Biochemist: The target is a cupin type-2 domain-containing protein: MTSPARVRHYRWEDLPKERLNDLLDRRLITGERVMLAHVYLKKGCVVPRHAHENEQLTYILEGALRFWIGEDESQEVVVRSGEVLHIPSNVPHKAEALEDTLDVDVFSPPRQDWLSGTDSYLRG

The starting design is a 68-residue minibinder: HVFTVEEAAAAVREQAEEIGESVEEVVEERMKRAELYAAIGQEEDTIQIAETYQELYRLVLAEKKAAQ

Predicted starting complex, target first:
């Protein structure tokens, strides 16, 4: 980790859009300590219950996601356009798109399973 | 923590089975995507991931050629 720090400018349209399943696409930008993602969900897309050590901020730009939080999924919250959900490290969560949704996620540290393609819970 | 060829191969086989594509097609697509992430991010981890998929791709092509 000895490369000089460089300022980089990205346009989302220049980044690869990965199809994870019929209802879910994604684009990623990663730095050393943070990741920013565009997640494109069609209405009805389910993100299965999972947890990760990465701290997460979920900012909904368009649409709405319903989240179920915790091991027992007892906390339910709908996050709509313009709203943000903060998910602390290792908190289990599940999501469903209530409509076609553009979700902006911030992760720290970056999701290594997303970069390496070992995130099997989203694929298929 | 180093992303290994064994881990890459497992992920590729799982996806290939799920979507009905060949291992060669899946690893090639993953290698090209990882190379792009490495080029735009220029972070050690993205470079290492791309190198792992490049190695897996070489192994897949060699195995295919040996089987012809």
């Amino acid at each position: 980790m000895t490369s000089p720090a460089r300022v980089r400018h990205y346009r989302w349209e220049d980044l690869p859009k990965e199809r994870l399943n019929d209802l879910l696409d994604r684009r990623l930008i990663t730095g050393e300590r943070v990741m920013l993602a565009h997640v494109y969900l069609k209405k009805g897309c389910v993100v299965p219950r999972h947890a990760h050590e990465n701290e997460q901020l979920t900012y909904i730009l368009e649409g709405a996601l319903r989240f179920w939080i915790g091991e027992d999924e007892s906390q339910e919250v709908v996050v709509r356009s313009g709203e943000v959900l903060h998910i602390p490290s290792n908190v289990p969560h599940k999501a469903e798109a209530l409509e076609d949704t553009l979700d902006v996620d911030v992760f720290s540290p970056p999701r290594q399973d997303w970069l390496s393609g070992t995130d099997s819970y989203l694929r298929g | 923590h180093v992303f290994t060829v064994e881990e890459a191969a497992a992920a590729v086989r799982e996806q290939a089975e799920e979507i009905g594509e060949s291992v060669e097609e899946v690893v090639e697509e993953r290698m090209k995507r990882a190379e792009l992430y490495a080029a735009i991010g220029q972070e050690e981890d993205t470079i290492q991931i791309a190198e792992t998929y490049q190695e897996l791709y070489r192994l897949v092509l060699a195995e295919k050629k040996a089987a012809q």

How does it sit?

Structural biologist: Mainly on its second and third helices. Helix 2 lies against target Tyr10, Leu15, Pro16 and Leu28, while helix 3 meets target Gln112, Leu115 and Ser116. All structures and binding outcomes here are computer predictions, not measurements.

Biochemist: With that design as our reference, what does p.Phe3His do in round one?

Structural biologist: Computed binding drops sharply. Binder Phe3, in the N-terminal loop, rests against target Ser116 and Thr118. The variant cannot be placed reliably, so I can only infer that the smaller, more polar histidine covers that patch poorly.

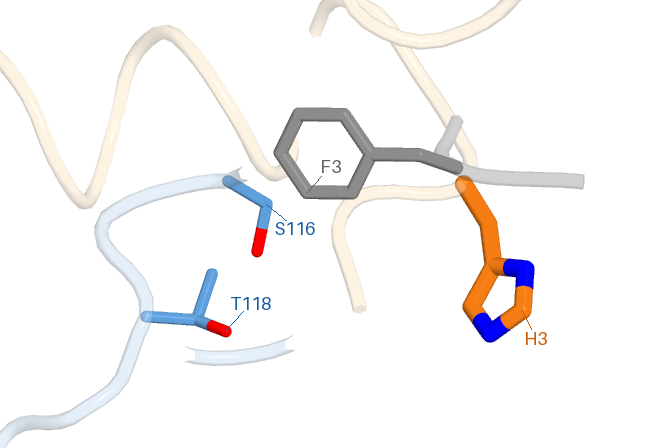
Binder p.Phe3His beside target Ser116 and Thr118, with the old side chain gray, the new one orange and target residues blue. Only one of the repeated predictions is pictured each time, with dashes for its possible hydrogen bonds; some don't hold up in repeat predictions, and the text doesn't count them.

Biochemist: And p.Phe3Tyr with p.Tyr37Phe?

Structural biologist: Predicted affinity is much lower, and the pose is uncertain. One hydroxyl is added at binder position 3, and another removed from Tyr37, which meets target Pro16 and Leu28 from helix 2. Either could be responsible.

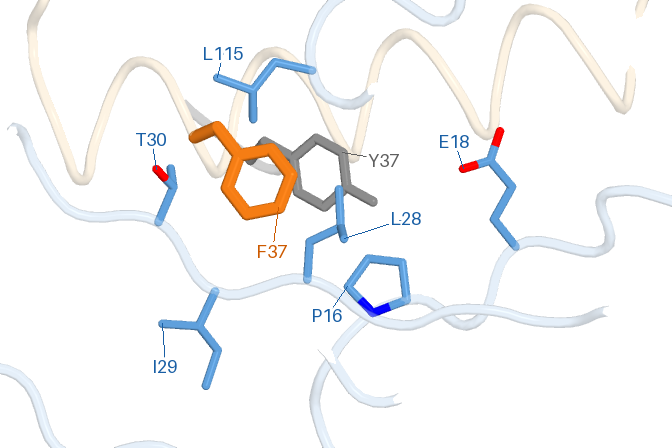
Binder p.Tyr37Phe with target Pro16, Glu18, Leu28 and Leu115.

Biochemist: What about p.Phe3Ser with p.Glu14Leu?

Structural biologist: Computed binding goes down, again without a dependable pose. Binder Glu14, in helix 1, only grazes target Ser120, so losing the Phe3 ring seems the likelier cause, though this round cannot separate them.

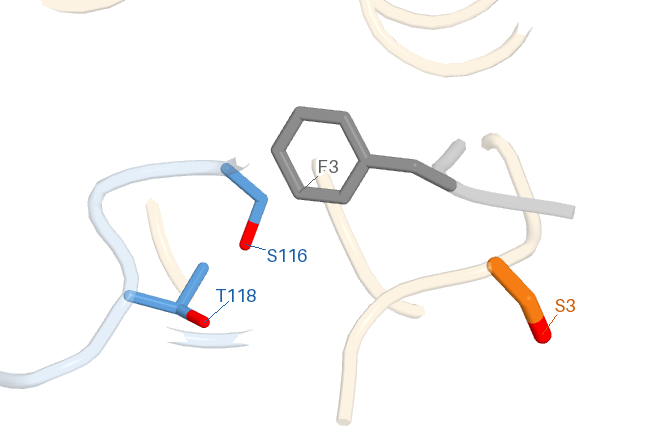
Binder p.Phe3Ser with target Ser116 and Thr118.

Biochemist: How do p.Arg33Asn and p.Asp45Ala fare together?

Structural biologist: Predicted affinity is about the same, so the reference stays. Binder position 33, in helix 2, loses its salt bridge to target Glu18, and position 45, in helix 3, most of its contact with target Gln112. Neither interaction looks essential.

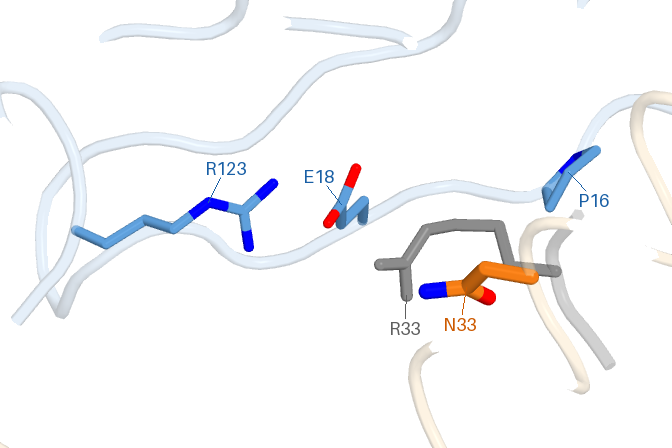
Binder p.Arg33Asn with target Pro16, Glu18 and Arg123.

Biochemist: What happens with p.Tyr53Ser?

Structural biologist: Computed binding falls steeply. Binder Tyr53 reaches from helix 3 to hydrogen-bond with the backbone of target Ser116. Serine's hydroxyl probably cannot reach that far, although there is no trustworthy pose to check.

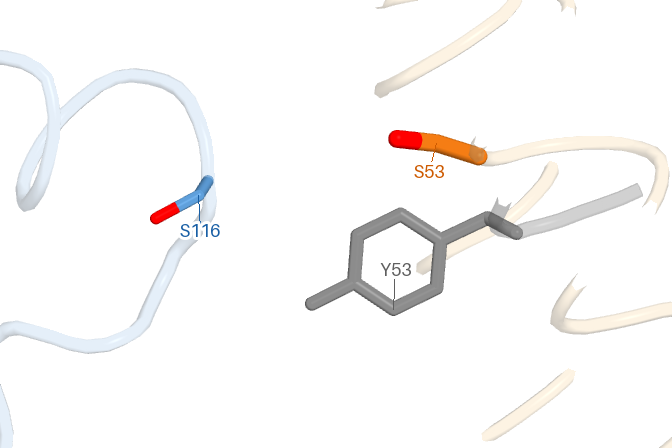
Binder p.Tyr53Ser, laid onto the reference pose, with target Ser116.

Biochemist: And p.Gln42Glu in round six?

Structural biologist: Predicted affinity is higher, making this the reference. Binder Gln42, in the loop between helices 2 and 3, simply leans on target Arg8. Glutamate has a similar shape but a negative charge, and adds salt bridges to target Arg6 and Arg8. These apparently outweigh a lost hydrogen bond from the binder's Ile40 backbone to target Tyr10.

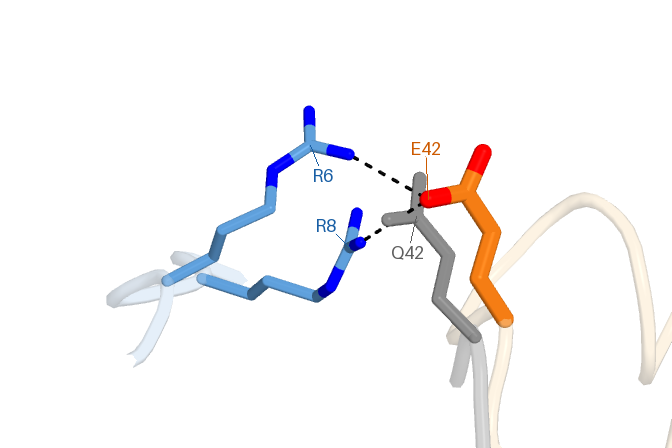
Binder p.Gln42Glu with target Arg6 and Arg8.

Biochemist: What does p.Tyr53Asn do on that background?

Structural biologist: It sends computed binding far down, leaving the placement unclear. Asparagine can form hydrogen bonds but, like serine, presumably lacks tyrosine's reach toward target Ser116.

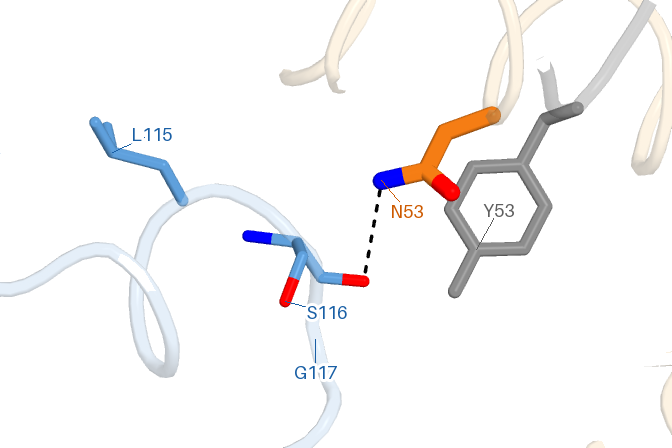
Binder p.Tyr53Asn with target Leu115, Ser116 and Gly117.

Biochemist: How about p.Arg30Tyr?

Structural biologist: Computed binding goes up, and the mutation is kept. Binder Arg30, in helix 2, hydrogen-bonds to the backbone of target Gly117 but sits near the similarly charged target Arg123. Tyrosine only brushes target Ser116 and Gly117, so relief of repulsion is a plausible reason. Hydrogen bonds also appear from binder His1 to target Gln112 and from binder Arg33 to target Trp114.

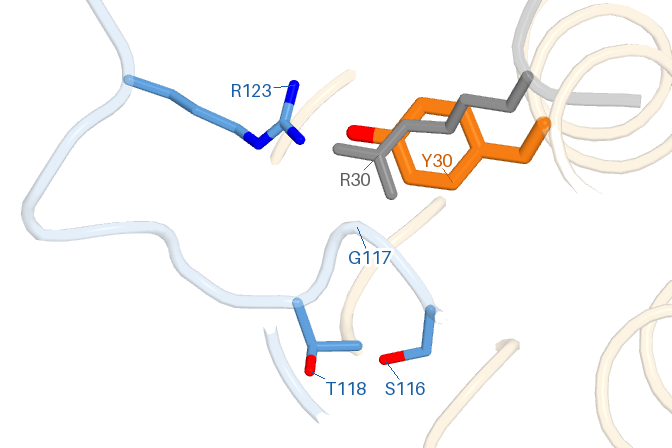
Binder p.Arg30Tyr with target Ser116, Gly117 and Arg123.

Biochemist: And p.Ile49Val with p.Tyr53Ile?

Structural biologist: Predicted affinity is far lower, with no reliable pose. Binder Ile49, in helix 3, lies against target Leu115 and Ser116. Valine shortens it, while isoleucine at 53 lacks tyrosine's hydrogen-bonding hydroxyl. Both may contribute.

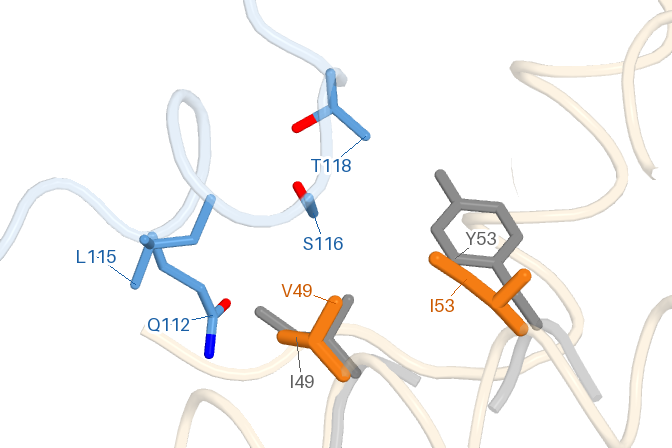
Binder p.Ile49Val and p.Tyr53Ile, laid onto the reference pose, with target Gln112, Leu115, Ser116 and Thr118.

Biochemist: What comes of p.Glu42Tyr in round ten?

Structural biologist: A large fall in computed binding. Tyrosine finds target Tyr10, Leu28, Ile29 and Thr30, but both salt bridges disappear, and binder Ile40 comes away from target Tyr10 and Leu15. The new contacts seem a poor trade for matched charges and the existing packing.

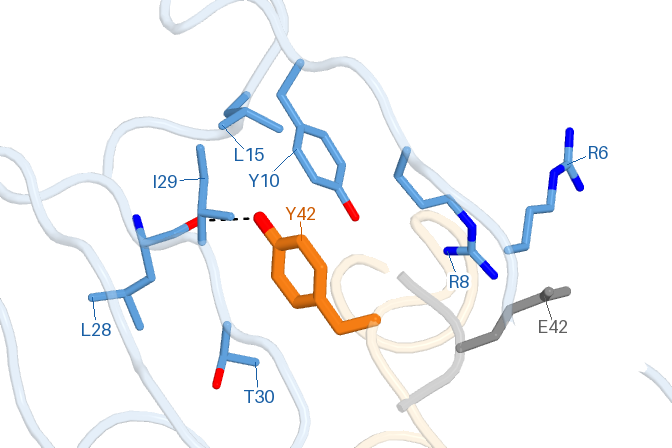
Binder p.Glu42Tyr with target Arg6, Arg8, Tyr10 and Leu28.

Biochemist: And p.Glu44Met?

Structural biologist: Predicted affinity is much lower. Neither side chain at this helix 3 position holds a steady contact with the target, and binder Glu43 even gains one with target Glu32. The contacts don't explain this result.

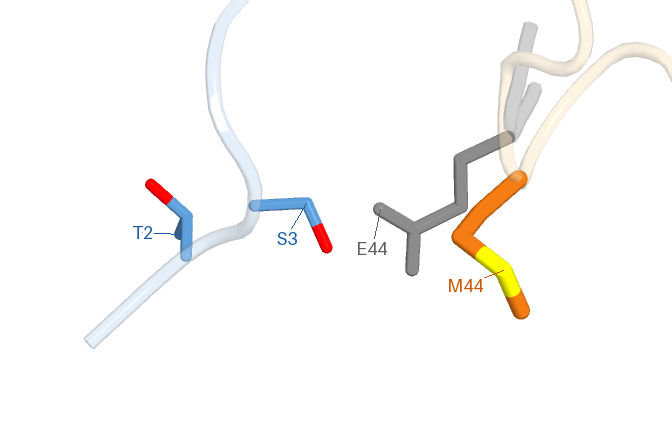
Binder p.Glu44Met with target Thr2 and Ser3.

Biochemist: Round twelve pairs p.Glu18Lys with p.Arg33Met. What happens?

Structural biologist: Computed binding rises, and both mutations enter the reference. In helix 1, binder Glu18 hardly reaches target Gly124, whereas lysine hydrogen-bonds to the backbones of target Ser120 and Arg123. Binder Met33 still lies against the target's own Glu18. It gives up arginine's salt bridge and hydrogen bonds, but removes a positive charge near target Arg26 and Arg123. The gain could come from either mutation or both.

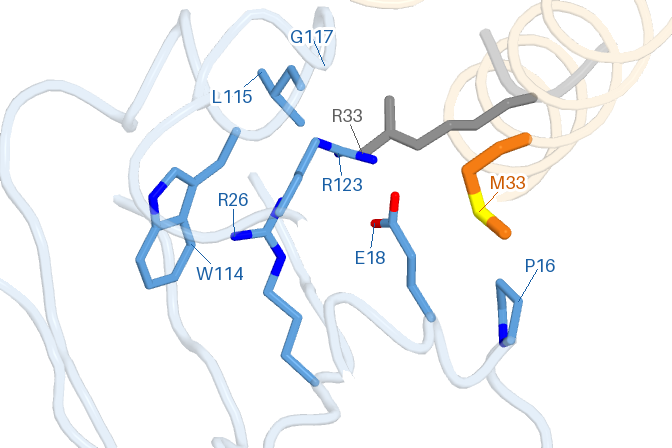
Binder p.Arg33Met with target Glu18, Arg26, Trp114 and Arg123.

Biochemist: What about p.Ile49Val alone?

Structural biologist: Predicted affinity drops a long way. Valine keeps contact with target Ser116 but loses Leu115, and binder Tyr30 slips off target Gly117. One methylene group seems to matter greatly for this hydrophobic fit.

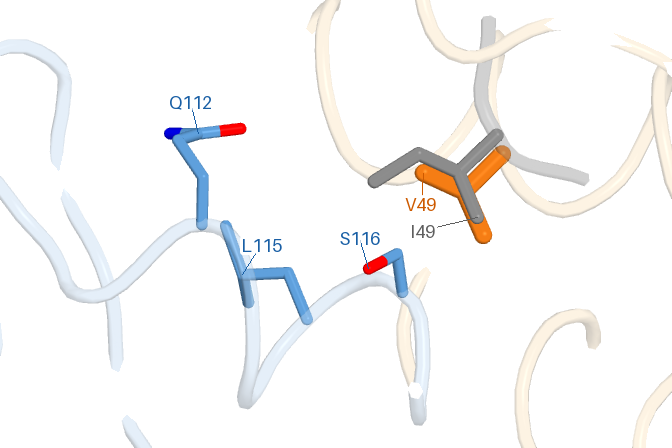
Binder p.Ile49Val with target Gln112, Leu115 and Ser116.

Biochemist: And p.Tyr30Thr with p.Gly41His?

Structural biologist: Computed binding goes down. In this reference, binder Tyr30 rests on target Gly117 and Arg123, and threonine loses both. At the end of helix 2, histidine trades Gly41's backbone hydrogen bond to target Arg8 for contacts with target Tyr10 and Leu28 through Thr30. Neither mutation can be blamed alone.

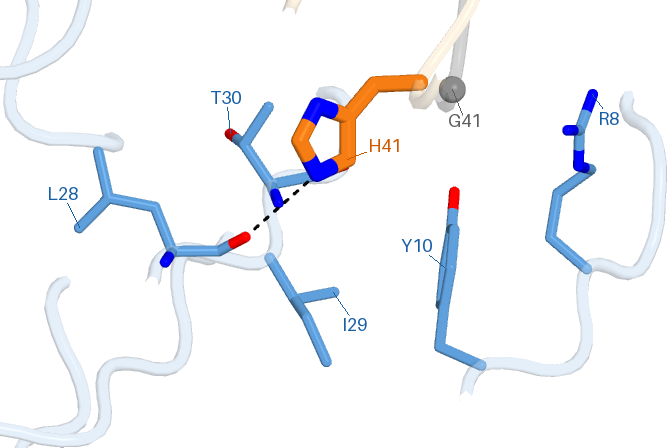
Binder p.Gly41His with target Arg8, Tyr10, Leu28 and Thr30.

Biochemist: How does p.Ile40Trp do?

Structural biologist: It lowers predicted affinity. Binder Ile40, in helix 2, nestles against target Tyr10, Leu15 and Pro16. Tryptophan reaches target Asp14 instead of Tyr10 and loses a backbone hydrogen bond to target Arg8, suggesting it is too bulky to sit the same way.

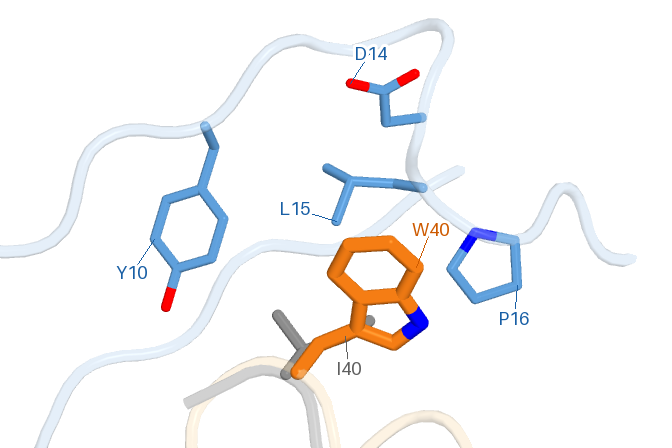
Binder p.Ile40Trp with target Tyr10, Asp14, Leu15 and Pro16.

Biochemist: And p.Tyr30Met?

Structural biologist: Computed binding is essentially unchanged, so Tyr30 stays. Methionine touches target Gly117 but no longer Arg123. That fits the idea that shedding arginine's charge matters more here than having a ring.

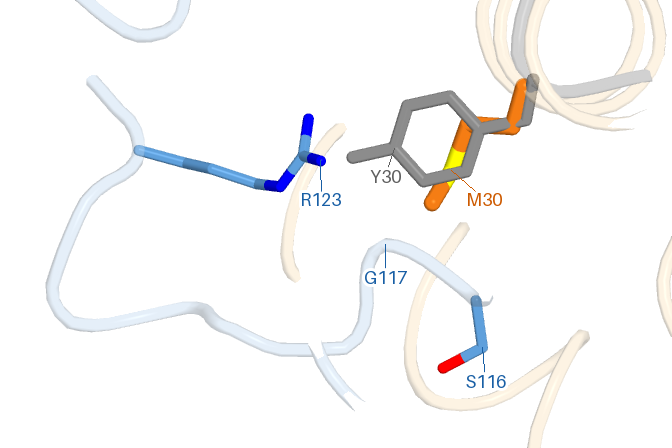
Binder p.Tyr30Met with target Ser116, Gly117 and Arg123.

Biochemist: What does p.Gly41Ser do?

Structural biologist: Predicted affinity is higher, and this becomes the reference. Glycine's backbone hydrogen bond to target Arg8 gives way to only glancing contacts with target Arg8, Tyr10 and Thr30, which don't account for the gain.

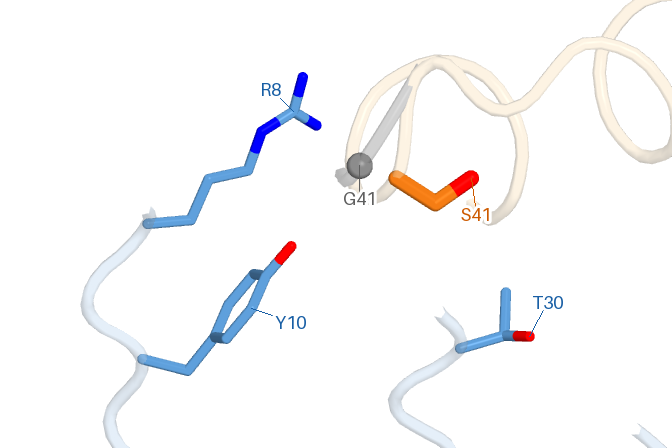
Binder p.Gly41Ser with target Arg8, Tyr10 and Thr30.

Biochemist: Which design ranks highest overall?

Structural biologist: The one carrying p.Glu18Lys, p.Arg30Tyr, p.Arg33Met, p.Gly41Ser and p.Gln42Glu: HVFTVEEAAAAVREQAEKIGESVEEVVEEYMKMAELYAAISEEEDTIQIAETYQELYRLVLAEKKAAQ

Its predicted affinity is far higher than the starting design's, and its interface is modelled with confidence.

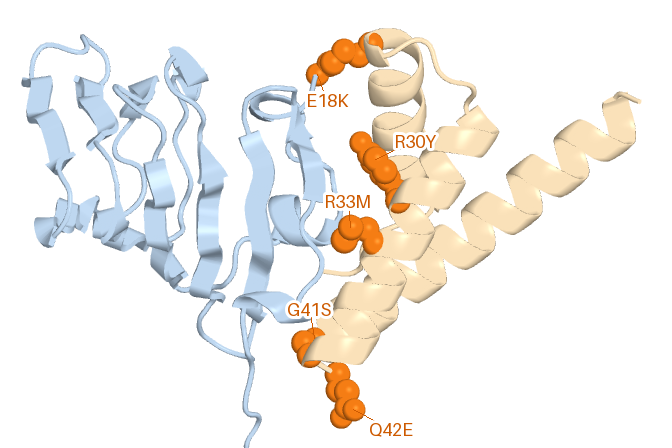
The final complex, with the target pale blue, the binder pale orange and side chains that differ from the start as orange spheres.

Biochemist: So what does this target want from a binder?

Structural biologist: The predictions favor a hold on two patches. Around target Leu115, Ser116 and Thr118, they prefer the binder's aromatic Phe3, full-length Ile49 and long, hydrogen-bonding Tyr53. At the other, they prefer the binder's aliphatic Ile40 against target Tyr10, Leu15 and Pro16, a small serine at 41, and acidic Glu42 facing target Arg6 and Arg8.

They also favor a sizeable uncharged side chain at binder position 30 and, as a pair, Lys18 and Met33. They disfavor shortening binder positions 3, 49 or 53, putting large rings at 40 or 42, and placing arginine at 30 beside target Arg123. Binder Glu44 is also best kept, although its contacts give no reason why.